Student: The target is a DUF2441 domain-containing protein from Bacteroides.

Target sequence: MIQTVNNAIFYHICIYEDYRLRVNQSYNTKGINRTYSKCKKEKQEIESKFEECRLQNYSNLPSRKNCFYVCLEKDVEIWLKELIRHHRYGYQIFKLSCSGFIFWADSYLFSDEDIRNPQKYWNGCSPSDYNCLVEGLFIGDYDVIEDCTHNFRSPM

Starting minibinder: QVYVNFNDKLEKQFVEALKLQDAAYKAYLEFEKSDDGDGKDKEKYEKAKEEAQEAFSEAIKEIKSS

Co-folded model of the target and the binder:
């Protein structure tokens, strides 16, 4: 279910003020991402269960802790609403040209509500499936094409 | 969308790079837990991280050249 892309258009929503991307700059995925390193203890426990499942049966897929999260244009406004429920402002939205590896999974499965959710998550989902809110686990190079923060409707 | 064929070579490169990244994370955890007085655990982590990054870089170059 891994896809390889060369200059695919994806979007990234940044909600962390100590993390800045600059238009016309090139980056690569590296290290532990801010979603993992800054999440609350309860979410870190869920992350550990999902990583344990990955290592057992899906070790050929990207780790949630070492990827760069991206989404499709159609999902940007939904994702923005989900990401800023507790943060009313202080976000940026970037349009990217991505070259590398991507895995699409259903973000609605990221919870501790069902012990089967980790395995279902690592089976992936179609990015065109409108019954899930897909997240892209990206590893590769990305070029920042545009700061499009104001091109999308604020949920506030 | 410009999709590239995920051939056997790219899959092998990706899987090997993932193994290096997972090993680097283990080294990070050891560094984080230790009282790294002489800096050896940090150096081990940084070297493992660099090796993983280099492996991914080679795979990405292959994608871009296709």
């Amino acid at each position: 279910m891994i896809q390889t892309v060369n200059n695919a258009i994806f979007y990234h929503i940044c909600i962390y003020e100590d993390y800045r991307l600059r238009v016309n700059q090139s980056y690569n995925t590296k290290g532990i991402n801010r979603t993992y390193s800054k999440c609350k203890k309860e979410k870190q426990e869920i992350e550990s269960k999902f990583e344990e499942c990955r290592l057992q049966n899906y070790s050929n897929l990207p780790s949630r802790k070492n990827c760069f999260y991206v989404c499709l244009e159609k999902d940007v406004e939904i994702w923005l609403k989900e990401l800023i429920r507790h943060h009313r402002y202080g976000y940026q939205i970037f349009k990217l040209s991505c070259s590398g590896f991507i895995f699409w999974a259903d973000s609605y499965l990221f919870s501790d509500e069902d012990i089967r959710n980790p395995q279902k998550y690592w089976n992936g989902c179609s990015p065109s499936d409108y019954n899930c809110l897909v997240e892209g686990l990206f590893i590769g190079d990305y070029d920042v094409i545009e700061d499009c923060t104001h091109n999308f409707r604020s949920p506030m | 969308q410009v999709y590239v064929n995920f051939n056997d070579k790219l899959e092998k490169q990706f899987v090997e790079a993932l193994k290096l990244q997972d090993a680097a994370y283990k080294a990070y955890l050891e560094f984080e837990k230790s009282d790294d007085g002489d800096g050896k655990d940090k150096e081990k982590y940084e070297k493992a991280k660099e090796e993983a990054q280099e492996a991914f870089s080679e795979a990405i170059k292959e994608i871009k050249s296709s």

All structures and binding outcomes here are predicted from modeled complexes, not measured.

Is F14->Y/Q53->W likely to hurt the interaction? Binder F14 rests against target I2, P62 and F101, while Q53 grazes target K30.

Tutor: No, it is predicted to help, and this becomes the incumbent. Y14 keeps I2 and F101 and hydrogen-bonds to the target's N60 backbone. W53 spreads across target N28, K30 and G140, and binder E50 gains a salt bridge to K30. The hydroxyl and the broader ring may both contribute.

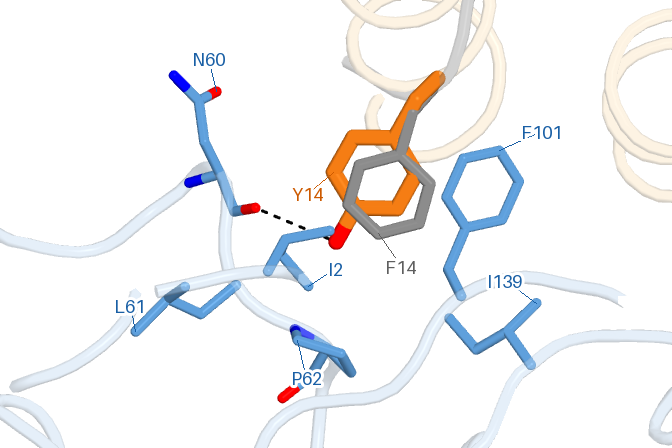
F14->Y beside target I2, N60, P62 and F101, with the old side chain gray, the new one orange and target residues blue. Only one of the repeated predictions is pictured each time, with dashes for its possible hydrogen bonds; some don't hold up in repeat predictions, and the text doesn't count them.

Student: Would you expect a stronger or weaker binder from L10->N/L18->M? L10 has no lasting target contact, and L18 sits against target N60 and L61.

Tutor: Weaker, by prediction. N10 makes no lasting contact either, and M18 only brushes the surrounding target surface. Flexible methionine may settle less well than leucine there.

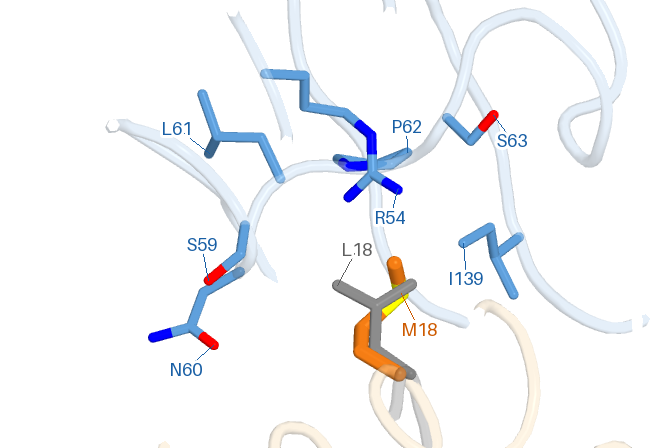
L18->M near target R54, N60, L61 and P62.

Student: My colleague expects N5->L/I63->V to bind more poorly than the incumbent. Is that so? N5 skims target T4, and I63 nestles among target T4, N6, G100 and F101.

Tutor: No, predicted binding is comparable, so the incumbent stays. L5 remains peripheral. V63 loses only G100, and binder L10 now reaches target T4 and F101. A slightly smaller branched side chain seems sufficient at 63.

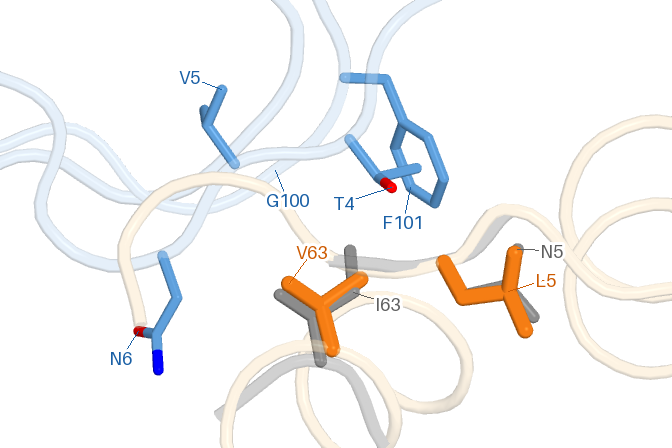
I63->V and N5->L with target T4, N6, G100 and F101.

Student: Does Y14->L/E50->D weaken the modeled interaction? Y14 touches target I2, N60 and F101, and E50 pairs with target K30.

Tutor: No, it is essentially unaffected, and neither mutation is kept. L14 loses the hydrogen bond but still covers I2 and F101, D50 preserves the salt bridge, and binder W53 adds target I139. The tyrosine hydroxyl therefore looks dispensable.

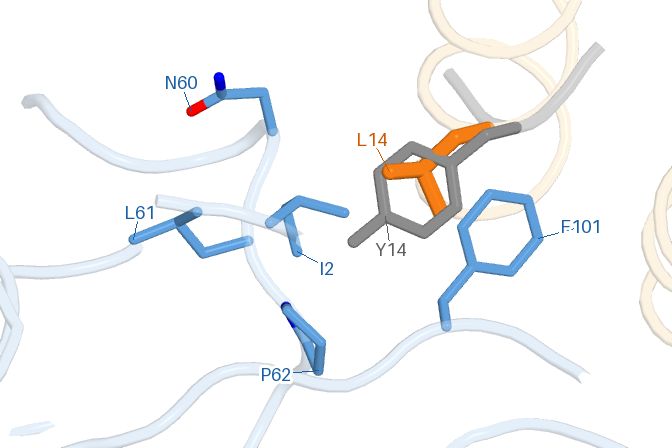
Y14->L beside target I2, N60 and F101.

Student: Classify Q21->T/A59->E by predicted affinity: enhancing, reducing or neutral? Q21 lies against target N66, and A59 against target F101.

Tutor: Strongly reducing in the prediction, with no reliable placement of the binder. A charged glutamate against a phenyl ring is a plausible cause, though threonine may also fall short of N66.

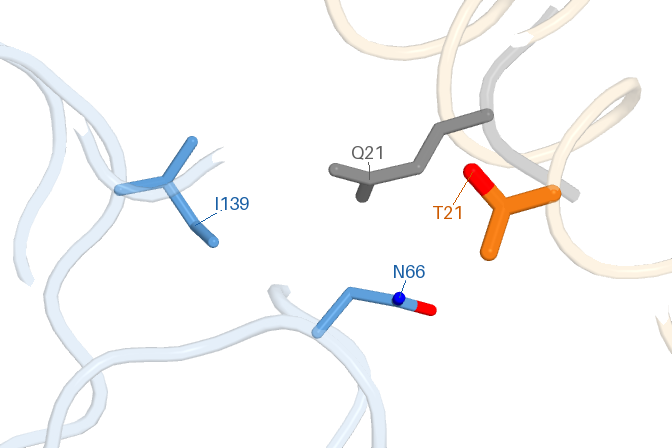
Q21->T near target N66 and I139.

Student: Is F6->Y/I60->Y likely to hurt? F6 touches target I2, T4 and F101, and I60 touches target G140.

Tutor: Yes, it likely hurts badly. Y6 has no lasting contact. Y60 reaches target S99, G100, F101 and the V5 backbone, but binder A59 loses F101 and Y14 loses its hydrogen bond. The added bulk may displace the binder from this largely nonpolar patch.

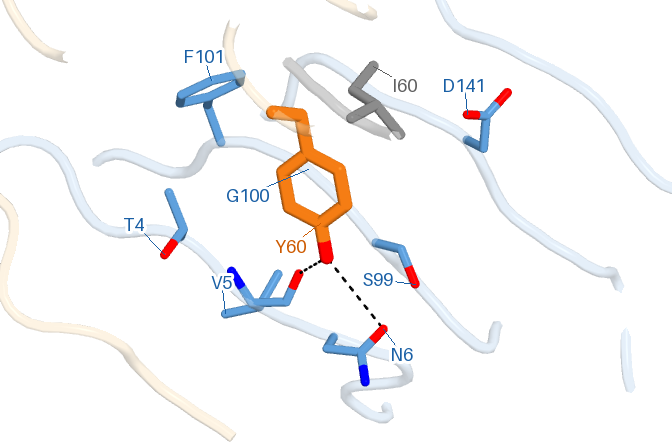
I60->Y among target V5, S99, G100 and F101.

Student: Would Y14->I/W53->R be predicted stronger or weaker? Y14 spans target I2, N60 and F101, and W53 covers target N28, K30 and G140.

Tutor: Weaker in the model. I14 retains only F101, and R53 finds no stable partner. Arginine may be unwelcome beside positive K30. Since leucine was tolerated at 14, any cost of isoleucine probably reflects its shape.

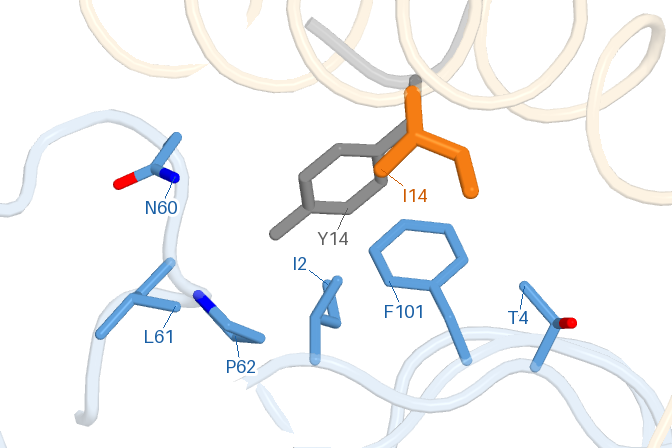
Y14->I beside target I2, N60 and F101.

Student: My colleague expects poorer binding from F6->M/I63->V. Do you agree? Both residues touch target T4 and F101, with F6 also on I2 and I63 on N6 and G100.

Tutor: No, computed binding is comparable, and the incumbent stands. M6 gives up I2 and V63 gives up G100, but both hold T4 and F101, and binder L10 joins them on F101. Preserving that nonpolar cover appears to be enough.

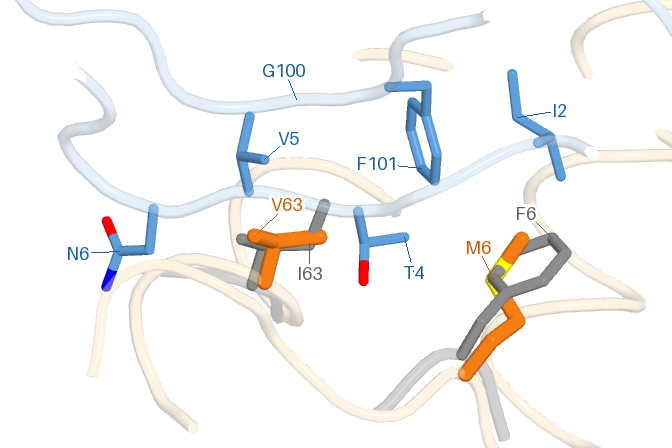
I63->V and F6->M around target I2, T4, G100 and F101.

Student: Does L10->F/E50->K weaken the predicted interaction? L10 has no regular partner in the incumbent, and E50 forms the salt bridge with target K30.

Tutor: Yes, the model weakens sharply. Binder F10 reaches target F101, but K50 loses hold of the target. Turning an attraction to K30 into a repulsion is the likelier cause, although the phenylalanine may share the blame.

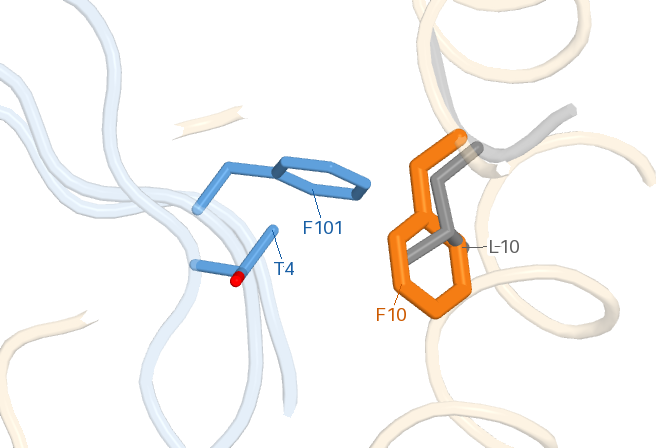
L10->F near target T4 and F101.

Student: How would you classify the predicted effect of A59->S/I63->R? Both residues touch target F101, and I63 also meets target T4, N6 and G100.

Tutor: Heavily affinity-reducing, by prediction, and the binding arrangement becomes uncertain. Both mutations bring polarity to F101, and a long, charged arginine probably struggles in the space isoleucine fills.

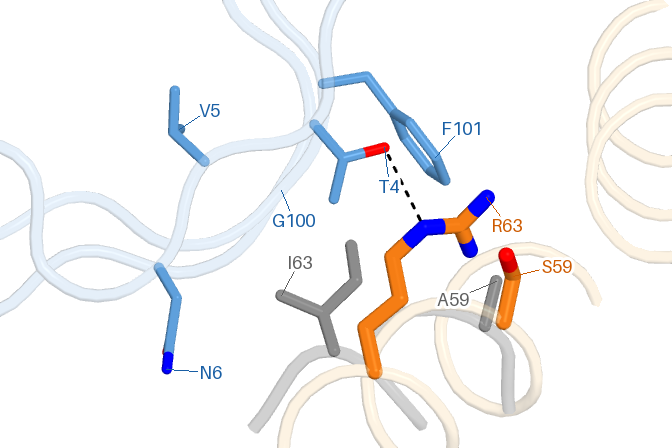
I63->R and A59->S with target T4, N6, G100 and F101.

Student: Is I60->V/I63->F likely to hurt? I60 meets target G140, and I63 sits among target T4, N6, G100 and F101.

Tutor: Yes, a large loss is predicted. F63 touches target V5, N6 and G100 but leaves T4 and F101. V60 shifts to target S99, and binder K64 loses its salt bridge with target D141. The ring may be too large for this site, however hydrophobic it is.

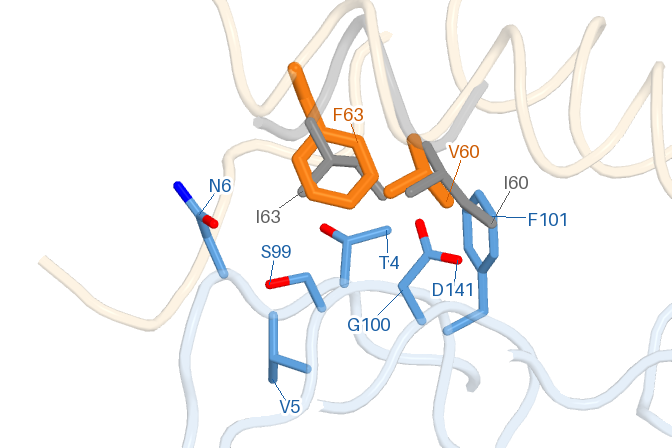
I63->F and I60->V near target V5, N6, S99, G100 and D141.

Student: Do you expect stronger or weaker binding with L18->Y/E50->W? L18 contacts target N60 and L61, and E50 pairs with target K30.

Tutor: Much weaker, as modeled. Y18 trades its old partners for target R54, P62, I139 and a hydrogen bond to the S63 backbone. W50 touches K30 but cannot form a salt bridge. The new contacts apparently fail to repay those lost.

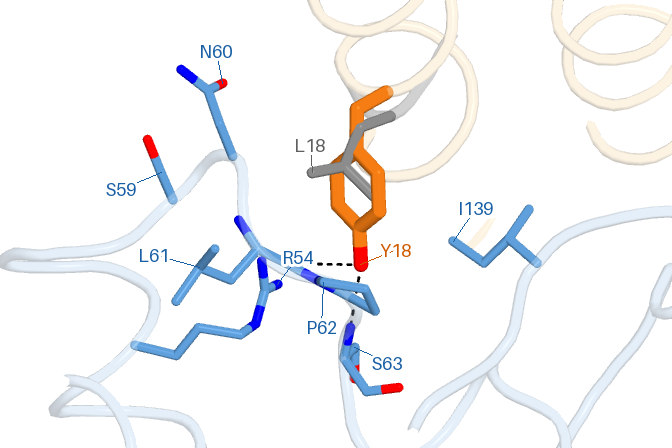
L18->Y among target R54, N60, L61, P62, S63 and I139.

Student: My colleague predicts poorer binding for V2->Y/Y45->K. What is your opinion? V2 touches target A8 and pairs backbones with target N6, while Y45 grazes target G31 and I32.

Tutor: The prediction agrees, by a wide margin, and yields no trustworthy complex. Tyrosine might crowd the backbone pairing, or losing Y45 might disturb the binder's second helix, but there are no dependable contacts to settle it.

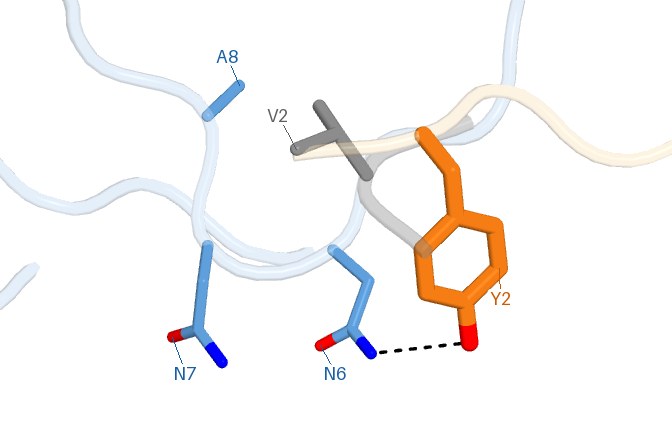
V2->Y beside target N6, N7 and A8.

Student: Does L18->H/A59->L weaken the modeled interaction? L18 rests on target N60 and L61, and A59 on target F101.

Tutor: Yes, it is predicted to weaken. Both keep their partners, and H18 adds a hydrogen bond to the N60 backbone. Yet binder V2 loses target N6 and A8, and Y3 loses target V5. Perhaps the larger L59 nudges the binder's N-terminal segment away.

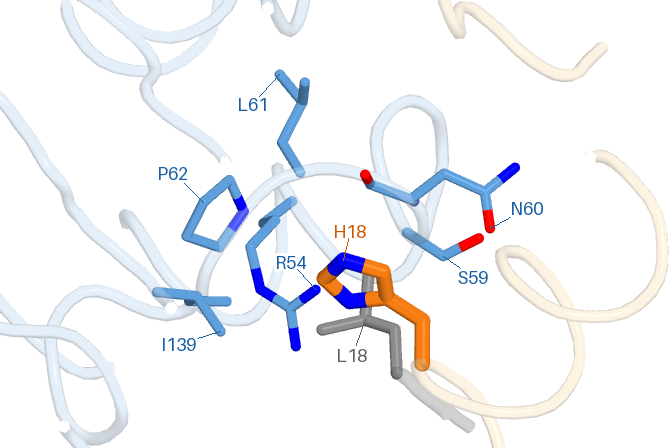
L18->H near target R54, N60 and L61.

Student: Is Y14->T/L18->V predicted to enhance affinity, reduce it or be neutral? Both residues touch target N60, with Y14 also on I2 and F101, and L18 on L61.

Tutor: A steep reduction is predicted. T14 and V18 only skim the target. Both are probably too short, and branching so near the backbone also tends to destabilize a helix.

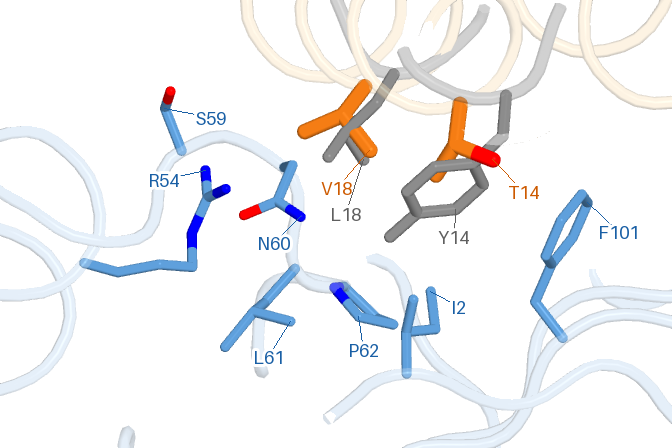
Y14->T and L18->V facing target I2, N60, L61 and F101.

Student: Is D22->I/W53->N likely to hurt? D22 forms a salt bridge with target R54 but lies near negative E51, and W53 covers target N28, K30 and G140.

Tutor: Yes, it likely hurts severely, and the model cannot place the binder with confidence. The pair removes both a charged partner for R54 and a broad aromatic surface, and either loss could matter.

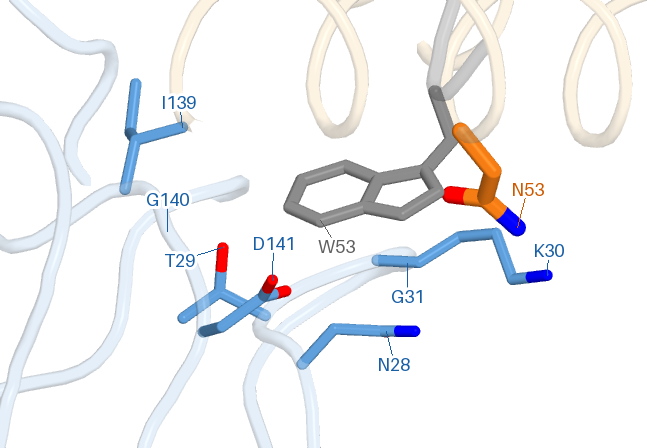
W53->N, with the variant laid onto the earlier design's pose, near target N28, K30 and G140.

Student: Would D22->N/Y45->I be predicted stronger or weaker? D22 sits between target R54 and E51, and Y45 lightly touches target G31 and I32.

Tutor: Far weaker in the prediction, again without a dependable complex. Asparagine keeps the shape but drops the charge, so attraction to R54 may outweigh repulsion from E51. However, both rounds that replace Y45 also fare badly, so the cause remains open.

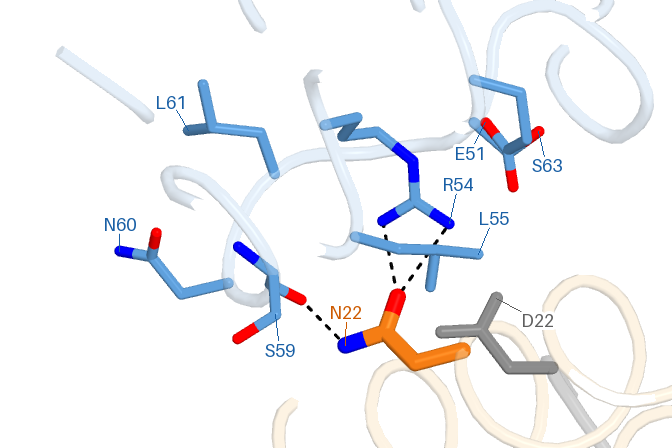
D22->N near target E51 and R54.

Student: My colleague expects N5->K/Y25->N to bind more poorly. Would you? N5 skims target T4, and Y25 leans on target I32 and K65.

Tutor: No, it is predicted to bind more strongly and becomes the incumbent. K5 stays peripheral. Binder N25 and Q21 now hydrogen-bond to target N66, and L10 settles on target T4 and F101. Matching amides with an amide plausibly helps, though the mutations are not tested separately.

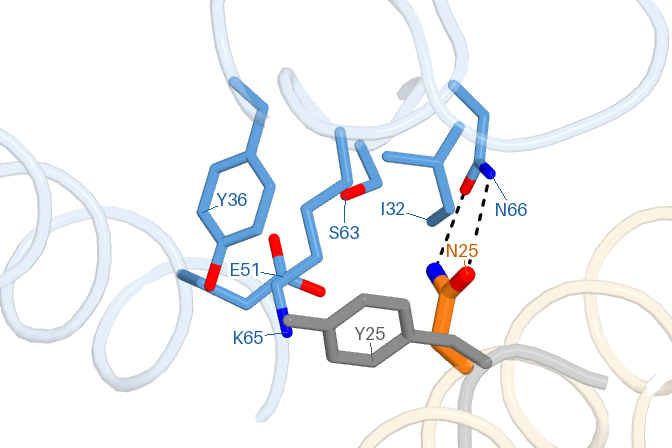
Y25->N near target I32, K65 and N66.

Student: Which design is best overall?

Tutor: The one carrying N5->K/F14->Y/Y25->N/Q53->W. Its predicted binding is far better than the start's, and its modeled interface is confident.

Final sequence: QVYVKFNDKLEKQYVEALKLQDAANKAYLEFEKSDDGDGKDKEKYEKAKEEAWEAFSEAIKEIKSS

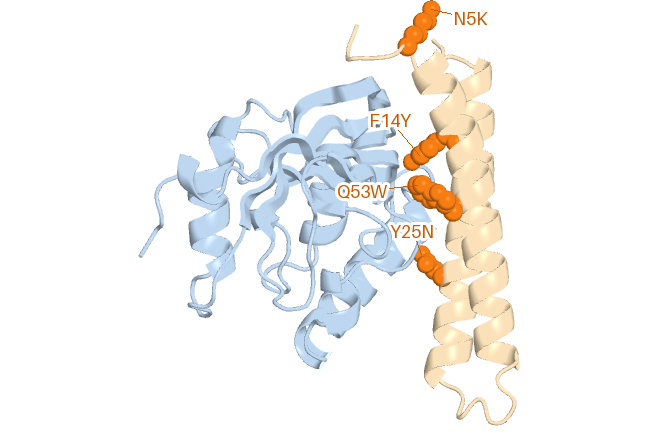
The final complex, with the target pale blue, the binder pale orange and side chains that differ from the start as orange spheres.

Student: What does this target want from a binder?

Tutor: The predictions favor backbone pairing of binder V2 and V4 with target N6 and T4, beside a nonpolar cluster around target F101. Within that cluster they favor phenylalanine or methionine at binder position 6, leucine at 10, tyrosine or leucine at 14, alanine at 59, and isoleucine or valine at 63. Nearby, L18 suits the target's N60–L61 loop, and I60 suits target G140.

Around the edges they favor tryptophan at 53 and an acid at 50 for target K30, amides at 21 and 25 for target N66, D22 for target R54, and K64 for target D141.

They disfavor charge or extra bulk at 59 and 63, short branched residues at 14 and 18, and losing the acids at 22 and 50. Because every round pairs mutations, each single-position preference remains an inference.